Scientist: The target is a HIT domain-containing protein from Variovorax: MPGCPLCEAAGGRLLFDGPSFRLIHATEAGFPAFYRVVWRDHAREFTDLTPGDRVLCMEAVAALEETLREHLAPTKVNVAALGNAVPHLHWHVIARFDWDSHFPAPVWAPAQRGVPAQRLQAVQALLPAAEAQMAARLAALRGRARLSRRPRPPASHVRSRRRRSLRSPALGPDLGTPEALAARSAGRGAVRRRGPGAACHAA

The starting minibinder is: MVDVYFWSVNGKYKFALVLPKEVKVDKEKLEKLGAKIQVFKDKKNLYVVGEIETKDEDEAEKIAEKAEKAVSQ

The two are predicted to dock like this:
């Protein structure tokens, strides 16, 4: 979809790129474990997915949450799909700690406190292992039992199969911080001024 | 018994082997095939996750296949 930042770019630090969805890390100041499952095709709403794709999407979200719980022992994991500013289906999966800058409020609310650098660094140190296991679990969702290989008609088979690029009628704006969230998340948490918090108003 | 997955991200090829958690894995042996290896365990499985060093897809797939065979023996 031309003009969609999640169609035109990864939208963050890319960790897994599958045929149906991708995993990205969002750079959000004060939230070192902020992830998104981004649906590959430009779907506006969750119910634009087939029932089977809805299950696959939610199993991907669950794999992230399980991994975050196992590696980081967070106080809570937040799961949300908004999409007001970028109406391309994506699910936030965020490890929350009772010491984080916003707890118990949503990440898009005003910050309530500063966050000690030592606590951020401790979480950041755990992320490489968590992220490797996330990617492995997501890879396992596609295929129940097989090395994923192209039968033999290689590239054309892959390219023309992107039929899921079917569009839904566009409606509803995104999280309220489109530029900061989508494209800029790859570079930095510039959105922490309320943008990301504002983007999660529905929390 | 061994589920094998192969994918790419950021121009790098990766694999995952999903094994029964009782299996013993020789990380150094697998790394000699041309990958950096991390091993994870959860309640159900042992995961062997490799980042493959070569940028050639055909060579990378062969490395993933060799890794799968090495743990299946």
């Amino acid at each position: 979809m031309p003009g969609c930042p999640l169609c035109e770019a990864a939208g963050g630090r890319l960790l897994f790129d599958g045929p149906s969805f991708r995993l990205i890390h969002a750079t959000e100041a004060g939230f070192p474990a902020f992830y998104r499952v981004v649906w590959r095709d430009h779907a506006r709403e969750f119910t634009d997915l087939t029932p089977g794709d809805r299950v696959l999407c939610m199993e991907a979200v669950a794999a992230l949450e399980e991994t975050l719980r196992e590696h980081l022992a967070p106080t809570k994991v937040n799961v949300a799909a908004l999409g007001n500013a970028v109406p391309h289906l994506h699910w936030h999966v965020i490890a929350r700690f009772d010491w984080d800058s916003h707890f118990p409020a949503p990440v898009w609310a005003p910050a309530q406190r500063g966050v000690p650098a030592q606590r951020l660094q401790a979480v950041q140190a755990l992320l490489p292992a968590a992220e490797a296991q996330m990617a492995a679990r997501l890879a396992a969702l596609r295929g129940r039992a097989r090395l994923s290989r192209r039968p033999r008609p290689p590239a054309s088979h892959v390219r023309s199969r992107r039929r899921r690029s079917l569009r839904s009628p566009a409606l509803g704006p995104d999280l309220g911080t489109p530029e900061a969230l989508a494209a800029r998340s790859a570079g930095r948490g510039a959105v922490r001024r309320r943008g990301p918090g504002a983007a999660c108003h529905a929390a | 018994m061994v589920d094998v997955y192969f994918w790419s991200v950021n121009g790098k090829y990766k694999f995952a082997l999903v094994l029964p958690k009782e299996v013993k894995v020789d990380k150094e042996k697998l790394e000699k095939l041309g990958a950096k290896i991390q091993v994870f365990k959860d309640k159900k499985n042992l995961y062997v996750v490799g980042e493959i060093e070569t940028k050639d897809e055909d060579e990378a797939e062969k490395i993933a296949e060799k890794a799968e065979k090495a743990v299946s023996q």

Every structure here, and every verdict on whether a change helps, harms or preserves binding, is computed rather than measured.

What happens with V4I, Y47H and E65A in the binder?

Colleague: V4, on strand 1, grazes target S148, and Y47, on strand 4, rests against target R137. E65, on helix 2, has no lasting contact. The design scores far below the start and has no reliable pose, so the cause is unclear.

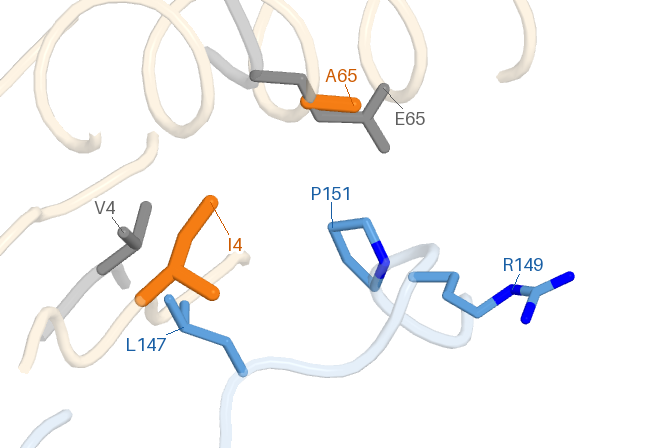
V4I and E65A near target L147, R149 and P151, with old side chains gray, new ones orange and target residues blue. The close-ups each come from a single predicted structure, whose polar contacts are dashed; the text goes by what most predictions agree on, which may be fewer bonds.

Scientist: What about leucine at two of those positions, V4L and E65L?

Colleague: The pair is predicted to be neutral and is not kept. The binder shifts, and neither leucine settles against the target.

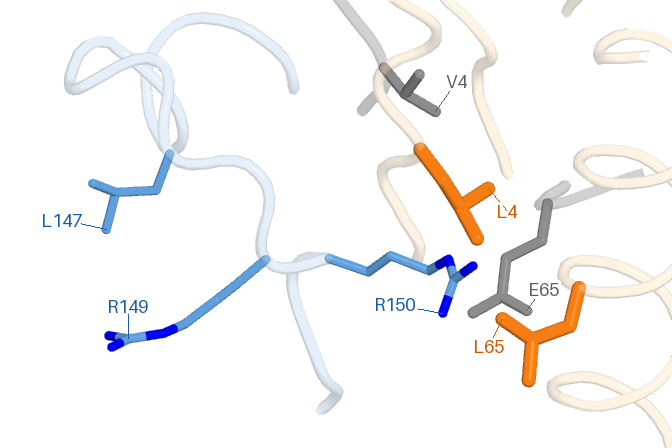
V4L and E65L near target L147, R149 and R150.

Scientist: And N10L alone?

Colleague: N10, in a binder loop, hydrogen-bonds to the backbone of target L14. The replacement ranks lower than the start, with no dependable placement. Leucine's side chain cannot form that bond, and a small polar residue may suit this loop better.

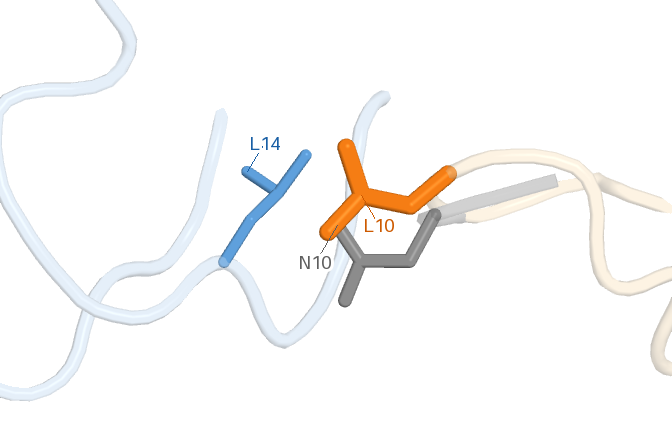
N10L beside target L14, overlaid on the earlier pose.

Scientist: How do D3I and F40W fare?

Colleague: D3, on strand 1, has no stable partner, while F40, on strand 3, lies against target H71, A129, A132 and Q133. Together they are predicted to be highly damaging. The pose is uncertain, and neither can be blamed alone.

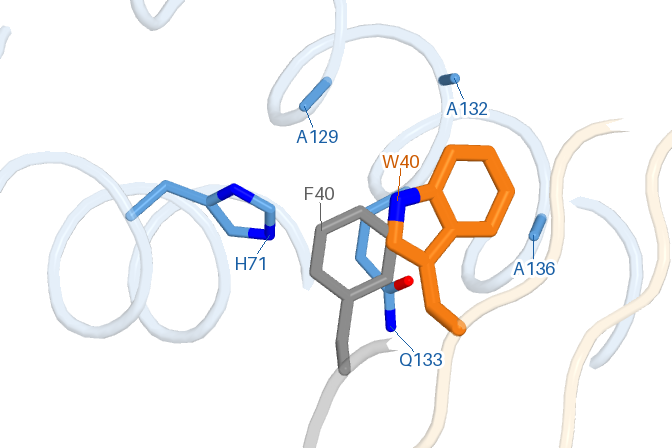
F40W among target H71, A129, A132, Q133 and A136.

Scientist: What of D3W, V9L and E65W?

Colleague: Of these, only V9, on strand 1, engages the target, at L14 and L15. This design ranks far lower than the start and cannot be placed reliably. Added bulk might interfere, but where is unresolved.

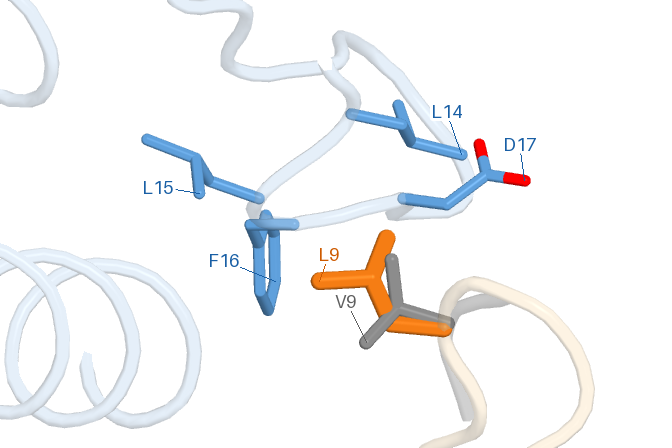
V9L near target L14, L15, F16 and D17, overlaid on the earlier pose.

Scientist: Suppose helix 2 takes E57R, D58E and E65L.

Colleague: E57 forms a salt bridge with target R150, and the other two lack steady contacts. The design scores far above the start and becomes the best design so far. In a shifted pose, L65 meets target L147 and R57 brushes target G172 and P173. Binder M1 reaches target P151, while binder D3 pairs with target R146 and leans on R149. Shedding negative charge while offering a hydrophobic partner to L147 may favor this seating, though no replacement is isolated.

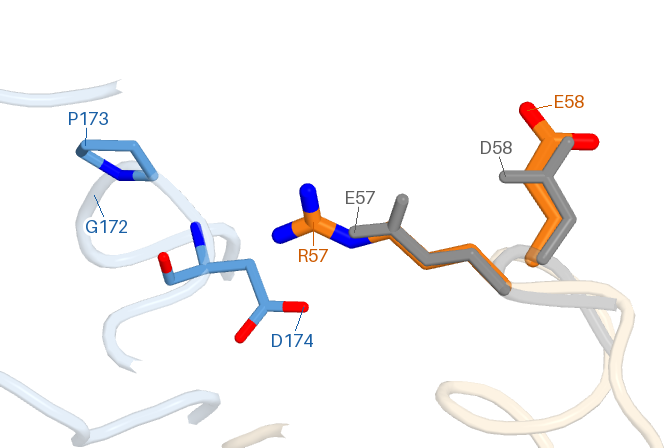
E57R and D58E near target G172, P173 and D174, in the new pose.

Scientist: Building on that, what do V2E, F6W and V9N do?

Colleague: All lie on strand 1. V2 skims target S148 to R150, F6 touches target L147 and shares a backbone hydrogen bond with A145, and V9 covers target L14 and L15. The set is predicted to be strongly deleterious. The binder sits differently, with E2 on target R149, W6 on target P151 and N9 scarcely reaching target L14. Disrupted hydrophobic packing along the strand is a plausible cause.

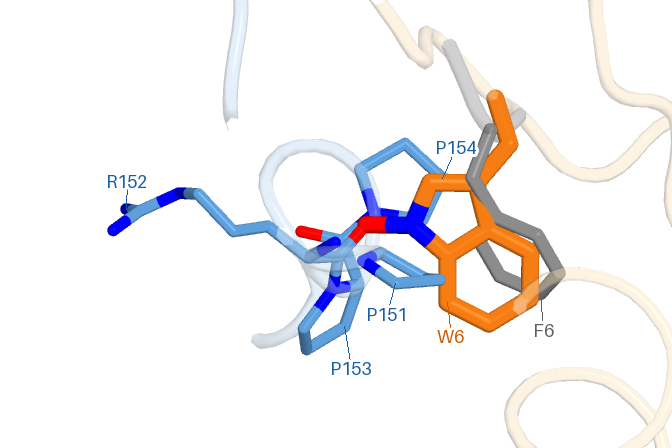
F6W near target P151, R152, P153 and P154, in the new pose.

Scientist: And Q38Y?

Colleague: Q38, on strand 3, only grazes target P128, A129 and A132. Tyrosine is expected to enhance affinity and is carried forward. Its ring lies against those same residues, probably covering this nonpolar helix surface better than glutamine can. As the pose adjusts, binder V49 meets target A132 and binder N10 loses its hydrogen bond, so that bond appears dispensable.

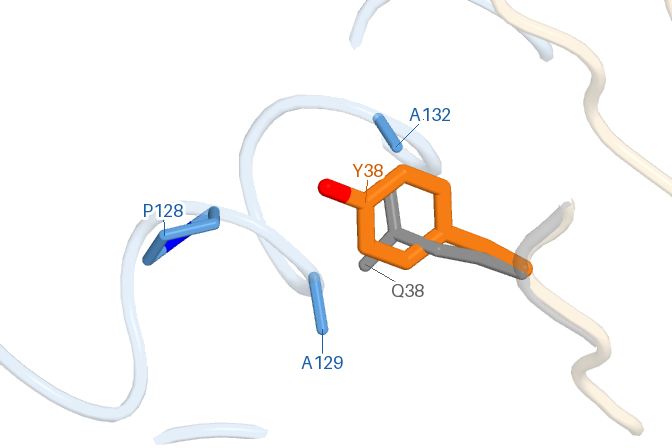
Q38Y with target P128, A129 and A132, in the new pose.

Scientist: What about S8V with F40Y?

Colleague: S8, on strand 1, has no regular partner, and F40 still contacts target H71, A129, A132 and Q133. The design scores far below the best design so far. Y40 retains only Q133, V8 gains nothing, and binder V4 stops packing against target S148. The hydroxyl may fit this site poorly, although S8V could also contribute.

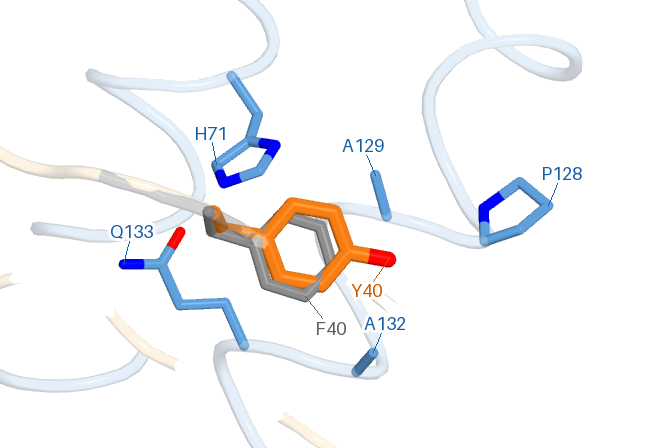
F40Y near target H71, P128, A129, A132 and Q133, in the new pose.

Scientist: How does K27E fare?

Colleague: K27, on helix 1, has no persistent target contact. Reversing its charge is expected to reduce affinity. The pose moves, but E27 finds no partner either, so the contacts do not explain this.

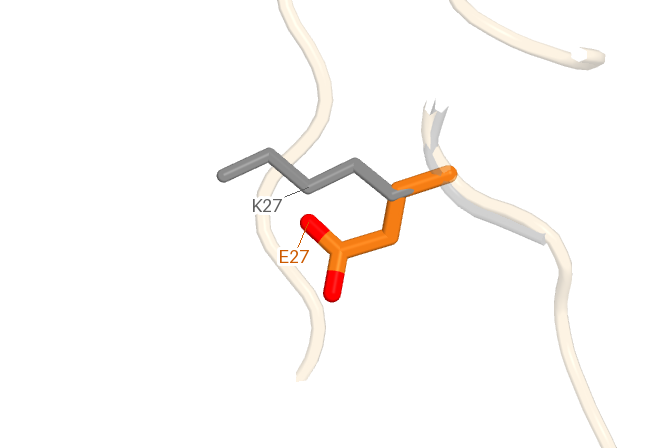
K27E in the new pose, with no target residue close enough to draw.

Scientist: And Y38Q, R57E and E61K together?

Colleague: Y38 covers target P128, A129 and A132. On helix 2, R57 is currently free and E61 touches target L147. The combination ranks lower. Q38 hardly reaches its patch, E57 is also free, and K61 keeps the L147 contact. Binder N10 regains its bond, while binder V49 leaves target A136. Losing the ring likely matters, given the result for Q38Y alone.

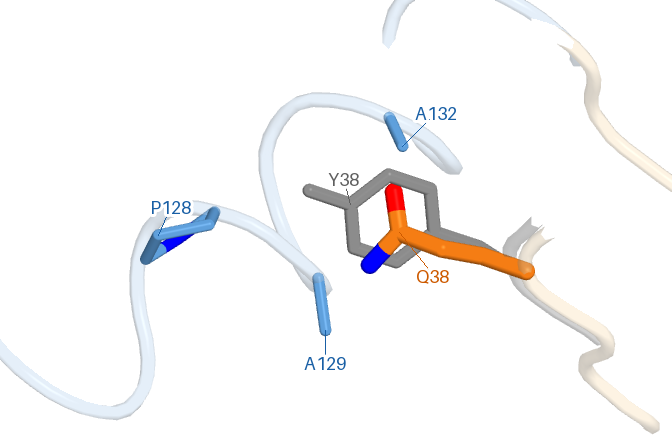
Y38Q with target P128, A129 and A132.

Scientist: What happens with A16K and K24R?

Colleague: A16, on strand 2, sits against target A136, while K24, in a loop, has no stable contact. The pair is predicted to be very damaging, and no trustworthy pose emerges. A long, charged lysine may not fit where two alanines meet, though its effect is not separated from that of K24R.

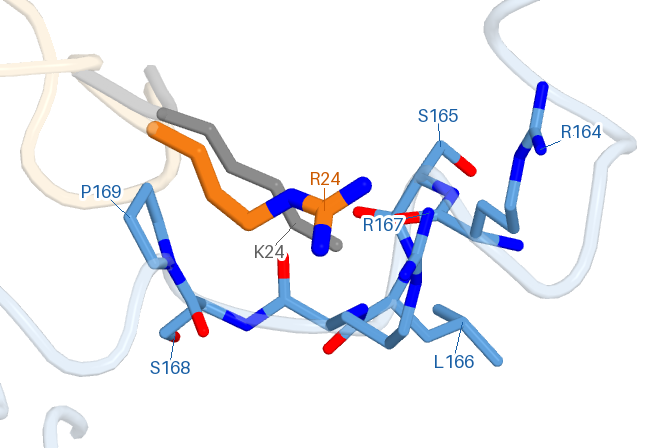
K24R near target R164 through P169, overlaid on the earlier pose.

Scientist: And M1Y?

Colleague: The binder's first residue lies along target R149, R150 and P151. Tyrosine is predicted to be tolerated, without gain, and is not adopted. It keeps the R150 and P151 contacts, suggesting that either side chain serves.

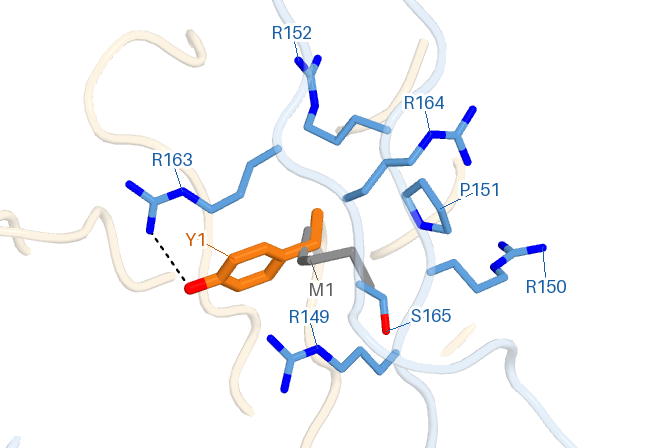
M1Y near target R149 through R152 and R163 through S165, in the new pose.

Scientist: What if V4L is paired with F40W?

Colleague: V4 now packs against target L147 and S148 and makes backbone hydrogen bonds with them. F40 touches target H71, A129, A132 and Q133. This design ranks higher and becomes the best design so far. L4 preserves valine's contacts, while W40 hydrogen-bonds to target E70 and rests on E70, H71 and Q133. The shift brings binder Y47 onto target Q133, but also puts binder D42 near the like charges of target E66 and E70.

The indole NH, which phenylalanine lacks, may explain the gain, though V4L could share the credit. Tryptophan's earlier poor showing may therefore reflect D3I or the different background.

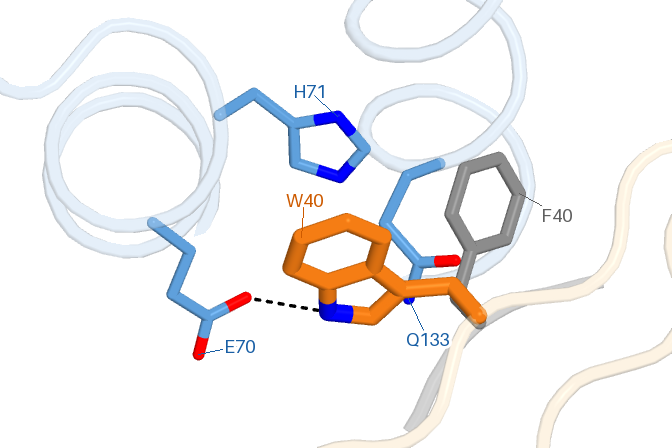
F40W with target E70, H71 and Q133, in the new pose.

Scientist: What do N10Y and R57Y do from there?

Colleague: N10 just brushes target L14, and R57 now rests on target E179. The design scores far below the best design so far, with an unresolved pose. A bulky loop residue could be responsible, echoing N10L, as could removing a positive charge beside E179.

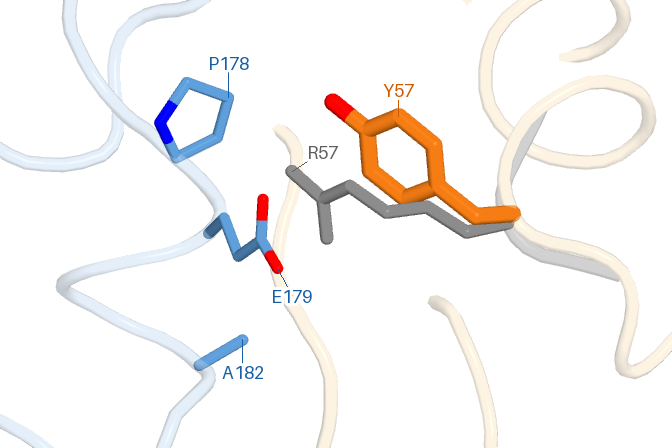
R57Y near target P178, E179 and A182, overlaid on the earlier pose.

Scientist: How about Y38S with W40F?

Colleague: Y38 covers target P128, A129 and A132, and W40 bonds to target E70. The pair is expected to reduce affinity sharply. S38 makes no lasting contact, and F40 resumes its former packing without that bond. Binder Y47 trades target Q133 for R137, while binder V49 and E61 lose target A132 and L147, respectively. Both replacements probably contribute, since each removes a feature of an earlier gain.

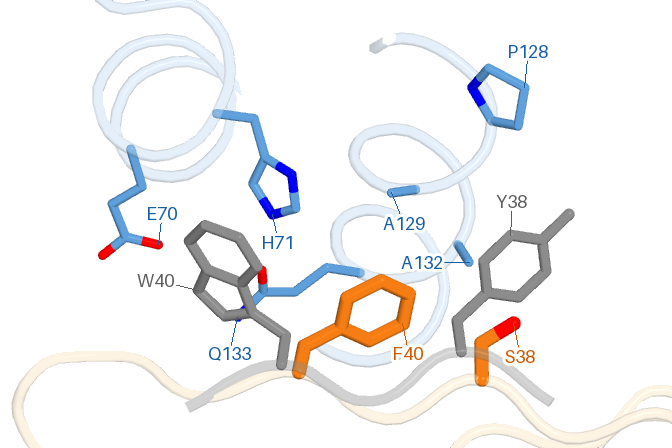
W40F and Y38S near target E70, H71, P128, A129, A132 and Q133.

Scientist: And V2F?

Colleague: V2 shares a backbone hydrogen bond with target R150 and touches R152. The replacement is predicted to be neutral, so valine stays. F2 keeps both contacts and adds packing against target R150 and P153, suggesting that extra surface here buys little.

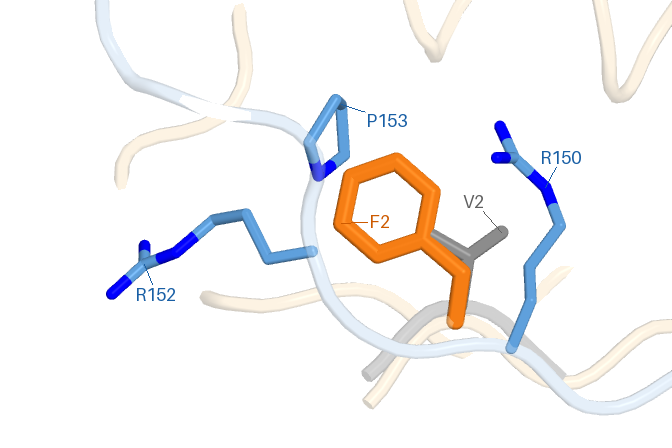
V2F with target R150, R152 and P153, in the new pose.

Scientist: Which design is best overall?

Colleague: The one carrying V4L, Q38Y, F40W, E57R, D58E and E65L, which scores far above the start and has a confidently predicted interface: MVDLYFWSVNGKYKFALVLPKEVKVDKEKLEKLGAKIYVWKDKKNLYVVGEIETKDREEAEKIALKAEKAVSQ

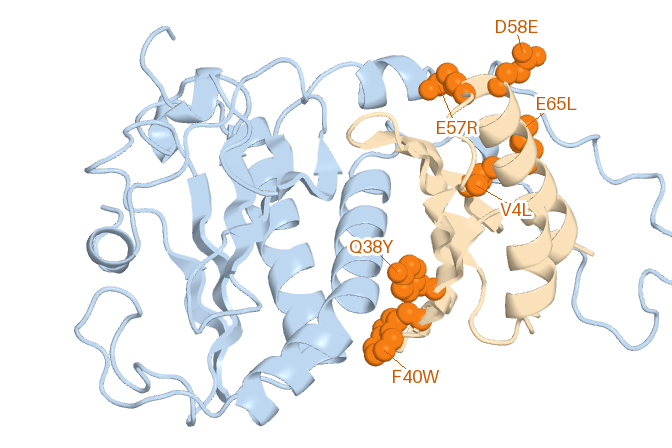
The final complex, with the target pale blue, the binder pale orange and side chains that differ from the start as orange spheres.

Scientist: So what does this target want from a binder?

Colleague: The predictions favor a strand whose positions 2, 4 and 6 pair with the target backbone between A145 and R150, with an acidic residue at 3 facing target R146 and R149. They favor hydrophobic contacts nearby: binder Y5 and W7 around target A139, V9 on target L14 and L15, and L65 on target L147. On strand 3, tyrosine at 38 over target P128, A129 and A132 has the clearest support, while tryptophan at 40 offers target E70 a hydrogen bond.

They disfavor leucine at binder position 10 and glutamate at 27. With less certainty, because these come in combinations, they also argue against a polar residue at 9, lysine at 16, serine at 38 and tyrosine at 40.